# Reading a nanobody interface on a phage tail assembly chaperone

The target is a phage tail assembly chaperone from Nitrosomonas, possibly a single domain of it. The site is a largely helical surface of hydrophobic side chains with polar ones alongside, and the binder is a 126-residue nanobody that meets it mainly through CDR2 and CDR3. All structures and outcomes here come from computation, not experiment.

Target sequence: MFKIEQQKTVIWPVPVSIPRDGGRITRSTFDAEFELLPQNEFTAIYQQDGGNDEDLLRRVLVGWQGVADPDGDPFDYSEERRELLIGIPYVRTALVSAYLDCSFGKAAARKN

Starting nanobody: QVQLVESGGGLVQAGGSLRLSCAVSGRTDSNYTVGWFRQAPGKEREFVAGIHTYVDLTYVADSAKGRFTISRDNAKNSVYLQMDSLKPEDTALYYCAAFTTPSLNPKPSEGEFDYWGQGTQVTVSS

The two are predicted to dock like this:
Amino acid sequence: MFKIEQQKTVIWPVPVSIPRDGGRITRSTFDAEFELLPQNEFTAIYQQDGGNDEDLLRRVLVGWQGVADPDGDPFDYSEERRELLIGIPYVRTALVSAYLDCSFGKAAARKN
Amino acid sequence: QVQLVESGGGLVQAGGSLRLSCAVSGRTDSNYTVGWFRQAPGKEREFVAGIHTYVDLTYVADSAKGRFTISRDNAKNSVYLQMDSLKPEDTALYYCAAFTTPSLNPKPSEGEFDYWGQGTQVTVSS
């Protein structure tokens, strides 16, 4: 029997590609807590005037684990700190890709 | 390198319909957005509709809402703009474009689209 669950959030890995001096890339992963939206709520974010990926992340990114500040101290989730992370393009790109994988499954990676 | 080729333009009477096609080649994944733009003589290019090629997410500009439908066929690597109830003011050169940065936005800014087709002419007579 299929049972509809009130699943509010999931914990999902976010691989980040961090740009470094000389064009090098460092990879690091943290865990994001995502609220998985029904299709109509997801669509509505982008139907708003000026709706964008930051608006999506403000709605669905509700926690994280494994983020540290430059001194190595825990950088605990808050809505203010969420604004800092989603403002960093390579972090925002990583979060959007992770949400897509989590909520919709991994995109097909091949041309036909 | 991504390439986009539009087709399906032509001359049609007001109230008629056309279906534009955008064939996309050179992509290795399906996480990108295709948009349709149009430009009438003497006017700025304007966004018409956009579609994400993986998730079920579209956006249609207010001027086209209820008349135009955007869709995709991933097996053919193609995006379609079905234009119904055409008006003379829909006369324009129609372009498809691709936004290939990882994003779920079906309506990125025009400057964010990194690949453009050469356009197909739509002419709607009175």

Residues are numbered sequentially along each chain, not by an antibody scheme. Every swap is in the binder, and each mutant is compared with its parent, the best design up to that point.

## CDR2 and CDR3, with nearby CDR1

Binder H52, in CDR2, has no steady contact with the target. Is H52S favourable or unfavourable for binding?

Prediction: Unfavourable, so the parent stays. S52 makes no steady contact either, but the pose shifts: binder Y54 leaves target A107, and binder D56 loses its backbone hydrogen bond to target Q39. The effect seems indirect.

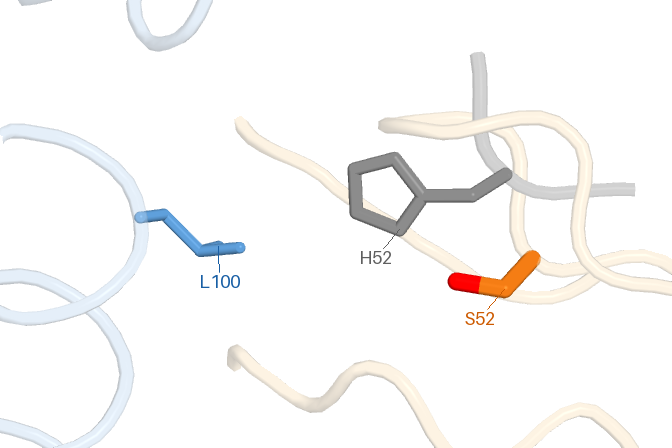
H52S near target L100, with the old side chain gray, the new one orange and target residues blue. Each close-up shows one of several predicted models, with close polar atoms joined by dashes; the text goes by what most predictions agree on, which may be fewer bonds.

Binder S103, in CDR3, hydrogen-bonds to target D53. After S103R, does binding go down?

Prediction: Yes, steeply. The binder can no longer be placed reliably. Arginine complements aspartate in charge, but it is probably too long for the space serine occupies.

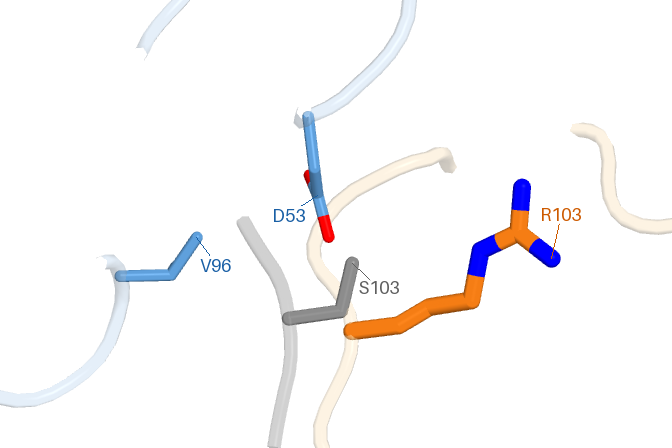
S103R with target D53 and V96.

Binder S30, in CDR1, grazes target A107. Binder L104, in CDR3, nestles against target F42, Y46, V96 and L100, and its backbone hydrogen-bonds to target D53. Does S30T with L104R strengthen the binder's hold?

Prediction: No, binding gets much weaker, and no trustworthy complex emerges. Burying a charge in a hydrophobic pocket is the likely cause, though the swaps are not separated.

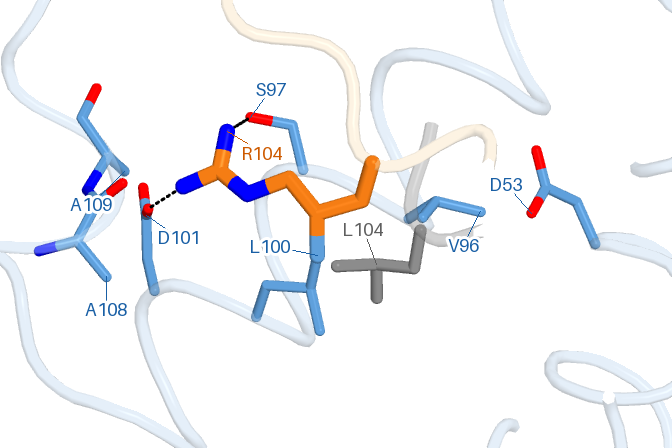
L104R with target residues including D53, V96 and L100.

Binder Y59, in CDR2, rests against target Q47. Would one expect Y59S to bind less well than the parent?

Prediction: Yes, weaker binding is expected. Serine makes no steady contact, and binder D56 loses its bond to target Q39. The broad ring probably supplies a surface that serine cannot.

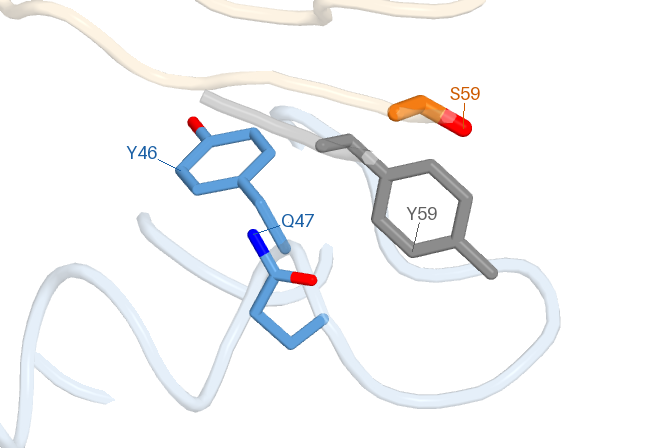
Y59S with target Y46 and Q47.

Binder N31, in CDR1, brushes target S97 and L100, while binder T53, in CDR2, has no steady partner. What would happen to binding with N31T and T53W?

Prediction: It would likely improve, and this mutant becomes the parent. T31 makes no steady contact, but W53 lies against target R110 and forms a backbone hydrogen bond with it. Binder Y54 trades target A107 for R110, and binder Y32 and H52 settle against target L100. Tryptophan is a good packing partner for arginine, which may explain the gain, but neither swap is tested alone.

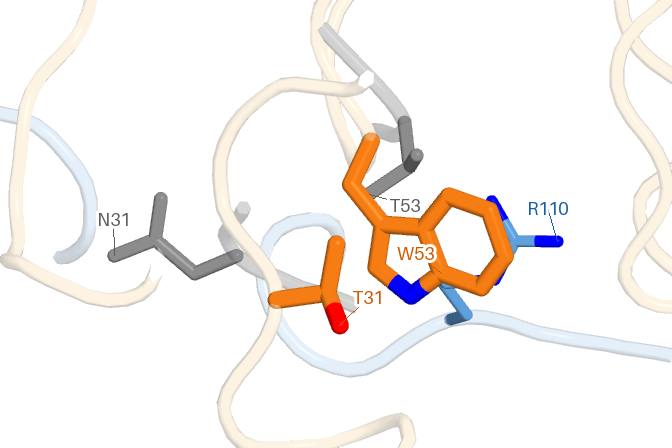
N31T and T53W with target R110, the old binder laid onto the new pose.

Binder F99, in CDR3, has no lasting contact with the target. Should F99L be considered a gain-of-binding mutant?

Prediction: Yes, it gains binding and is carried forward. L99 has no steady contact either, so the contacts do not explain the result.

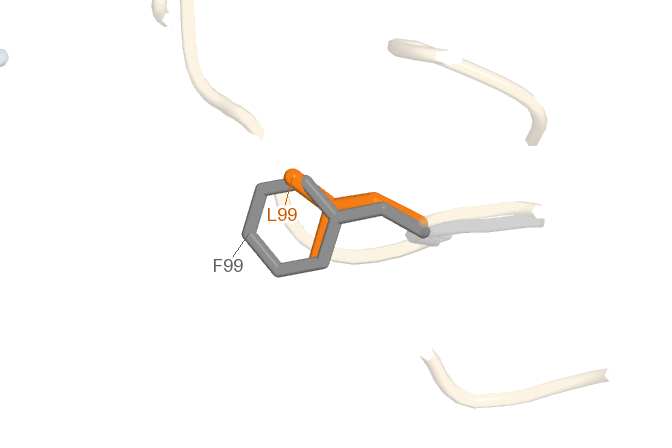
F99L, with no target residue close enough to be drawn.

## The edges of the helical face

Binder D29, in CDR1, has no steady partner, and binder L57, in CDR2, leans on target F42, T43 and Y46. Is D29A with L57E favourable or unfavourable for binding?

Prediction: Neither; it looks neutral, and the parent stays. A29 skims target R110. E57 keeps target F42 and T43, gives up Y46, and hydrogen-bonds to Q39 and T43. Binder L104 gains target L56, but binder V55 loses target F42 and binder D56 its bond to target Q39. Gains and losses may simply cancel.

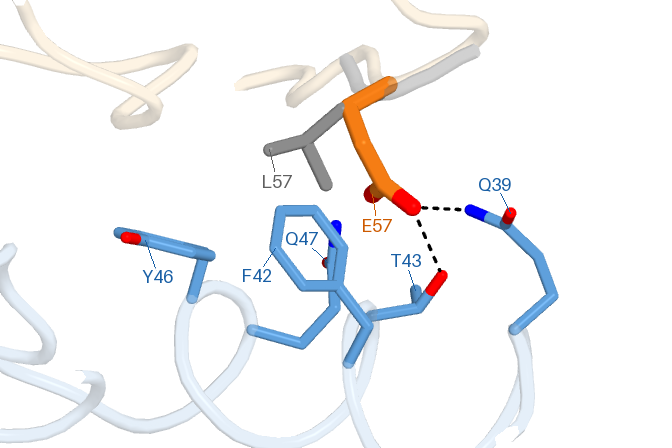
L57E with target Q39, F42, T43, Y46 and Q47.

Binder P102, in CDR3, sits against target T93 and S97, while binder D29 has no steady contact. After D29T with P102W, does binding go down?

Prediction: Yes, by a wide margin, with no dependable pose. A large ring replacing compact proline could crowd the helix and loosen the loop, although D29T may contribute.

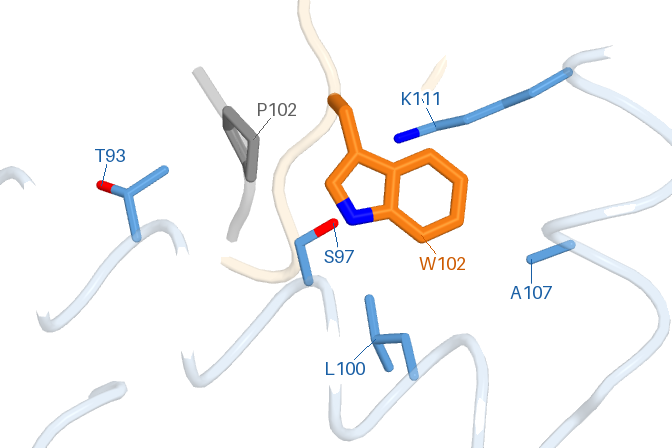
P102W with target residues including T93, S97 and L100.

In the current parent, binder H52 just reaches target L100, and binder D29 still lacks a partner. Does D29E with H52S strengthen the hold?

Prediction: Yes, it strengthens binding, and both swaps enter the parent. Neither new residue makes a steady contact. Binder Y32 eases off target L100, binder L57 leaves target F42, and binder D56 loses its bond to target Q39, so the contacts do not account for the gain. H52S alone was unfavourable in the starting design; the difference could lie in E29 or in the swaps adopted since.

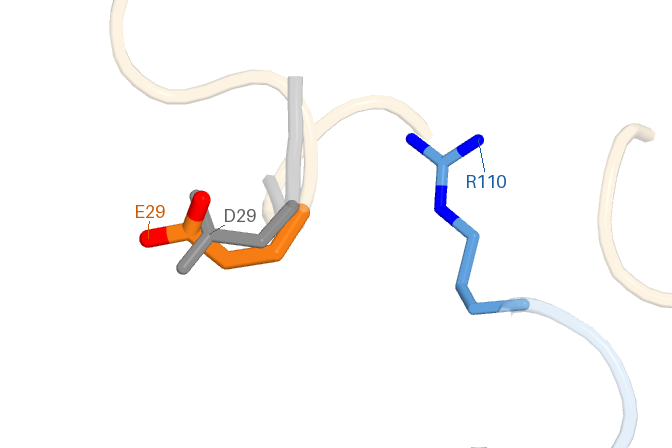
D29E with target R110.

## Aromatic contacts and the region around target D53

Binder V55, in CDR2, touches target F42 and F104, and binder N105, in CDR3, lies against target Y46. Would one expect V55F with N105G to bind less well than the parent?

Prediction: Yes, much weaker binding is expected. F55 adds target L100 to its contacts, but G105 only grazes target Y46 and D53, and binder T58 loses its backbone hydrogen bond to target Q47. Extra bulk may displace CDR2, or glycine may slacken CDR3.

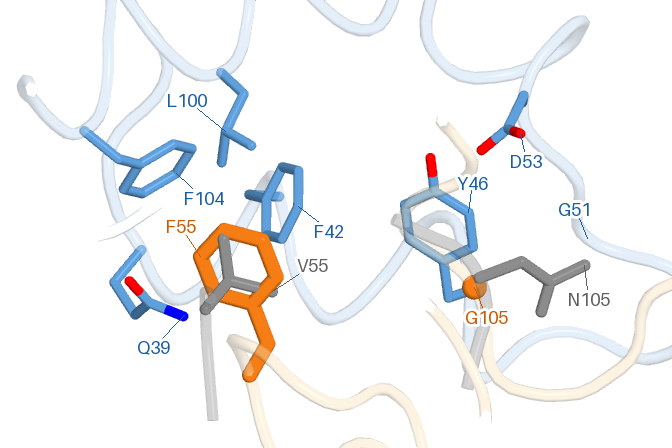
V55F and N105G with target residues including F42, Y46, D53 and F104.

Binder T28, in CDR1, has no steady contact, and binder Y54, in CDR2, spans target L100 and R110. What would happen to binding with T28F and Y54V?

Prediction: It would probably weaken. F28 reaches target N112, while V54 keeps target L100 and exchanges R110 for A108 and A109. Losing the ring beside the arginine may outweigh these additions, though the two swaps cannot be told apart.

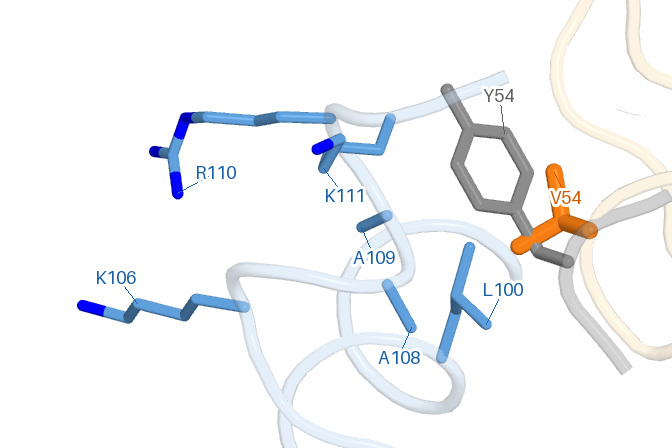
Y54V with target residues including L100, A108, A109 and R110.

Binder S103 still hydrogen-bonds to target D53. Should S103V be considered a gain-of-binding mutant?

Prediction: No, it loses a great deal of binding. Valine only brushes target D53 and V96, and binder T58 loses its bond to target Q47. Binder Y32 and L57 regain target L100 and F42 respectively, to no avail. Valine is small but has no hydroxyl, which suggests that the hydrogen bond matters as well as size.

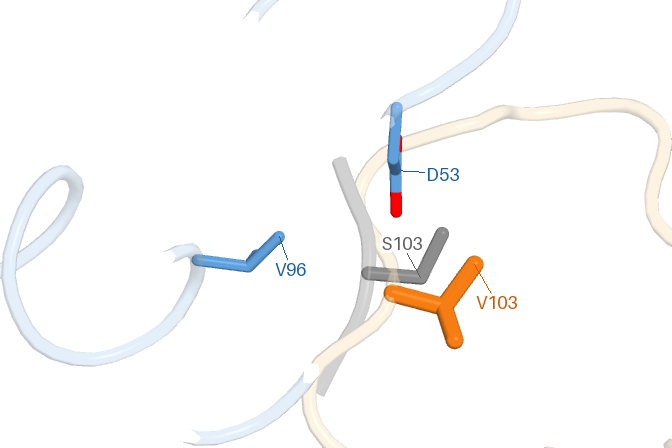
S103V with target D53 and V96.

Binder T31 has no steady partner, while binder L104 fills the pocket of target F42, Y46, V96 and L100 and bonds through its backbone to target D53. Is T31Q with L104R favourable or unfavourable for binding?

Prediction: Strongly unfavourable, with no credible placement of the binder. L104R has now given this result with two different companions, which points to the pocket being ill suited to arginine.

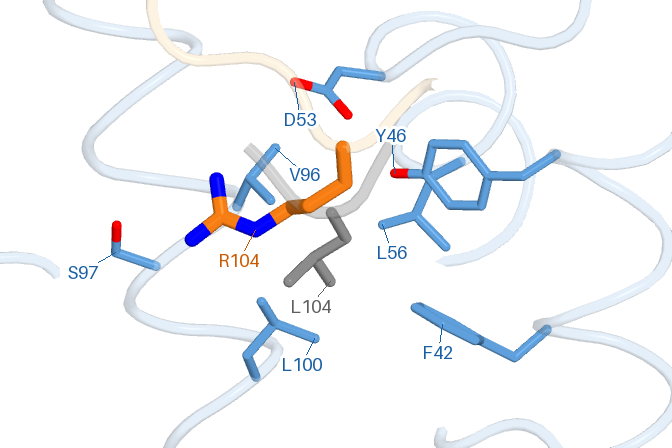
L104R with target residues including F42, Y46, V96 and L100.

Binder L57 now rests on target T43 and Y46. After L57R, does binding go down?

Prediction: Yes, sharply. R57 makes only glancing contact with target Q39 and T43. Binder T58 loses its bond to target Q47, and binder L104 slips off target V96. Since glutamate was accommodated here alongside D29A, the trouble is probably arginine's length or positive charge rather than polarity itself.

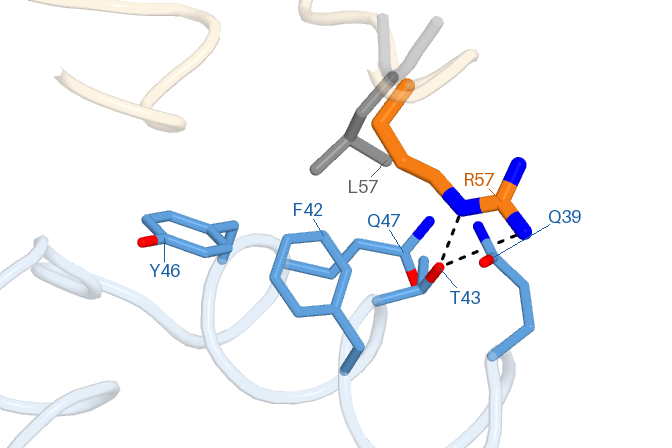
L57R with target Q39, F42, T43, Y46 and Q47.

## The CDR3 tip and CDR1

Binder T31 makes no steady contact, and binder S103 hydrogen-bonds to target D53. Does T31E with S103N strengthen the hold?

Prediction: No, binding gets far weaker, and the pose becomes uncertain. Asparagine can donate a hydrogen bond, but perhaps not within the space serine uses. That fits the other swaps at this position, although T31E may share responsibility.

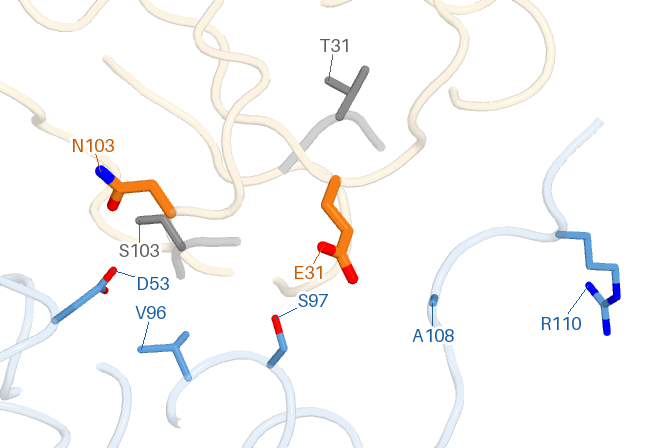
S103N and T31E with target residues including D53, V96 and R110.

Binder P102 lies against target T93 and S97. Would one expect P102D to bind less well than the parent?

Prediction: Yes, weaker binding is expected. D102 keeps both contacts and adds a hydrogen bond to target S97, yet binder L104 loses target Y46. Proline's rigidity may help aim the neighbouring leucine into its pocket.

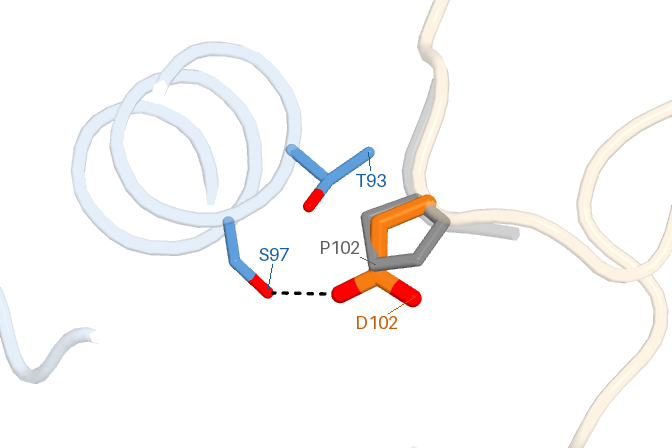
P102D with target T93 and S97.

Binder Y32, in CDR1, lightly touches target L100, and binder L104 holds its hydrophobic pocket and its backbone bond to target D53. What would happen to binding with Y32R and L104P?

Prediction: It would probably weaken greatly. R32 finds no steady partner. P104 retains target F42, Y46 and L100 but loses V96 and the bond to D53. Proline has no backbone NH to donate and fills the pocket differently, a plausible cause, though Y32R is not tested alone.

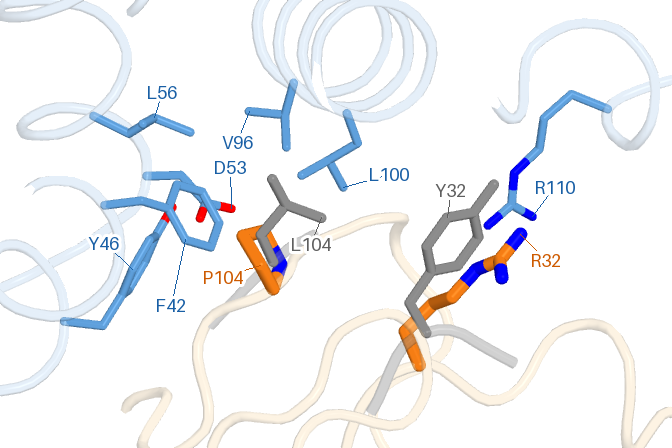
L104P and Y32R with target residues including F42, Y46, D53 and L100.

Binder E29 has no steady contact, and binder T101, in CDR3, sits against target T93. Should E29Q with T101V be considered a gain-of-binding mutant?

Prediction: No, binding is about level, and the parent stays. Q29 skims target R110 and K111, V101 loosens against target T93, and binder Y32 gains target R110. Both swaps roughly preserve side-chain shape, which may be why little changes.

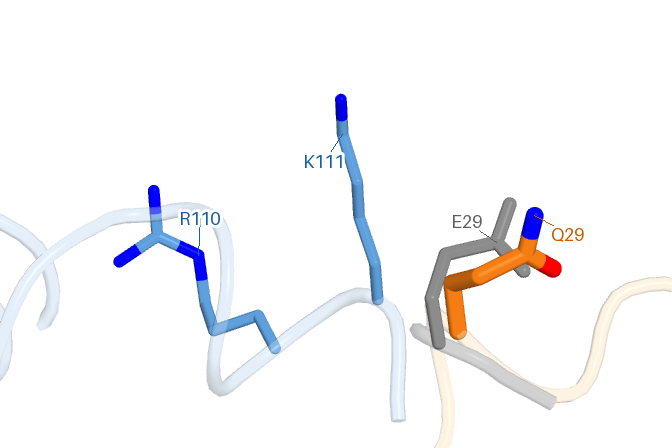
E29Q with target R110 and K111.

## What this target wants from a binder

The best design carries D29E, N31T, H52S, T53W and F99L. It has a confidently modelled interface and is predicted to bind far better than the starting nanobody.

Final nanobody: QVQLVESGGGLVQAGGSLRLSCAVSGRTESTYTVGWFRQAPGKEREFVAGISWYVDLTYVADSAKGRFTISRDNAKNSVYLQMDSLKPEDTALYYCAALTTPSLNPKPSEGEFDYWGQGTQVTVSS

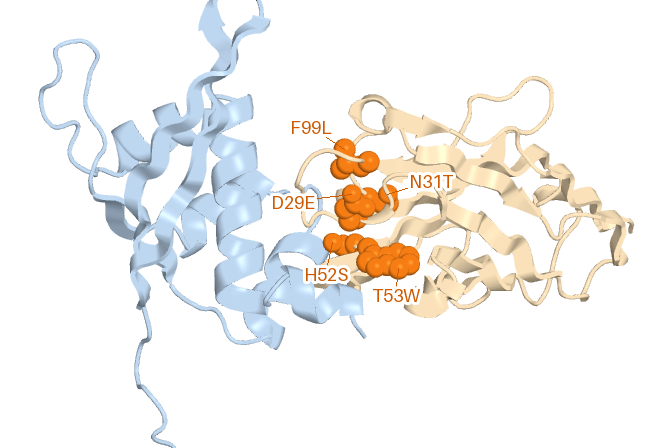
The final complex, with the target pale blue, the binder pale orange and side chains that differ from the start as orange spheres.

The predictions favor an intact CDR3 tip. Binder position 104 suits leucine, which fills the pocket of target F42, Y46, V96 and L100 while its backbone bonds to target D53. Binder position 103 suits serine, a small hydrogen-bond donor to the same aspartate, and position 102 suits compact, rigid proline against target T93 and S97. Binder N105 and P106 cover target Y46.

In CDR2, the predictions favor tyrosine at binder position 54 across target L100 and R110, valine at 55 against target F42 and F104, and tyrosine at 59 against target Q47. Binder position 57 takes leucine, or apparently glutamate, beside target T43. The backbone bond from binder T58 to target Q47 looks worth protecting, since its loss accompanies several large predicted drops.

The adopted swaps all lie outside the final design's steady contacts, so the predictions favor exploring around the core while preserving it. They argue against arginine at binder positions 57, 103 and 104, against replacing S103 or P102, and against proline at 104. An added contact or hydrogen bond does not by itself mean that tighter binding is predicted.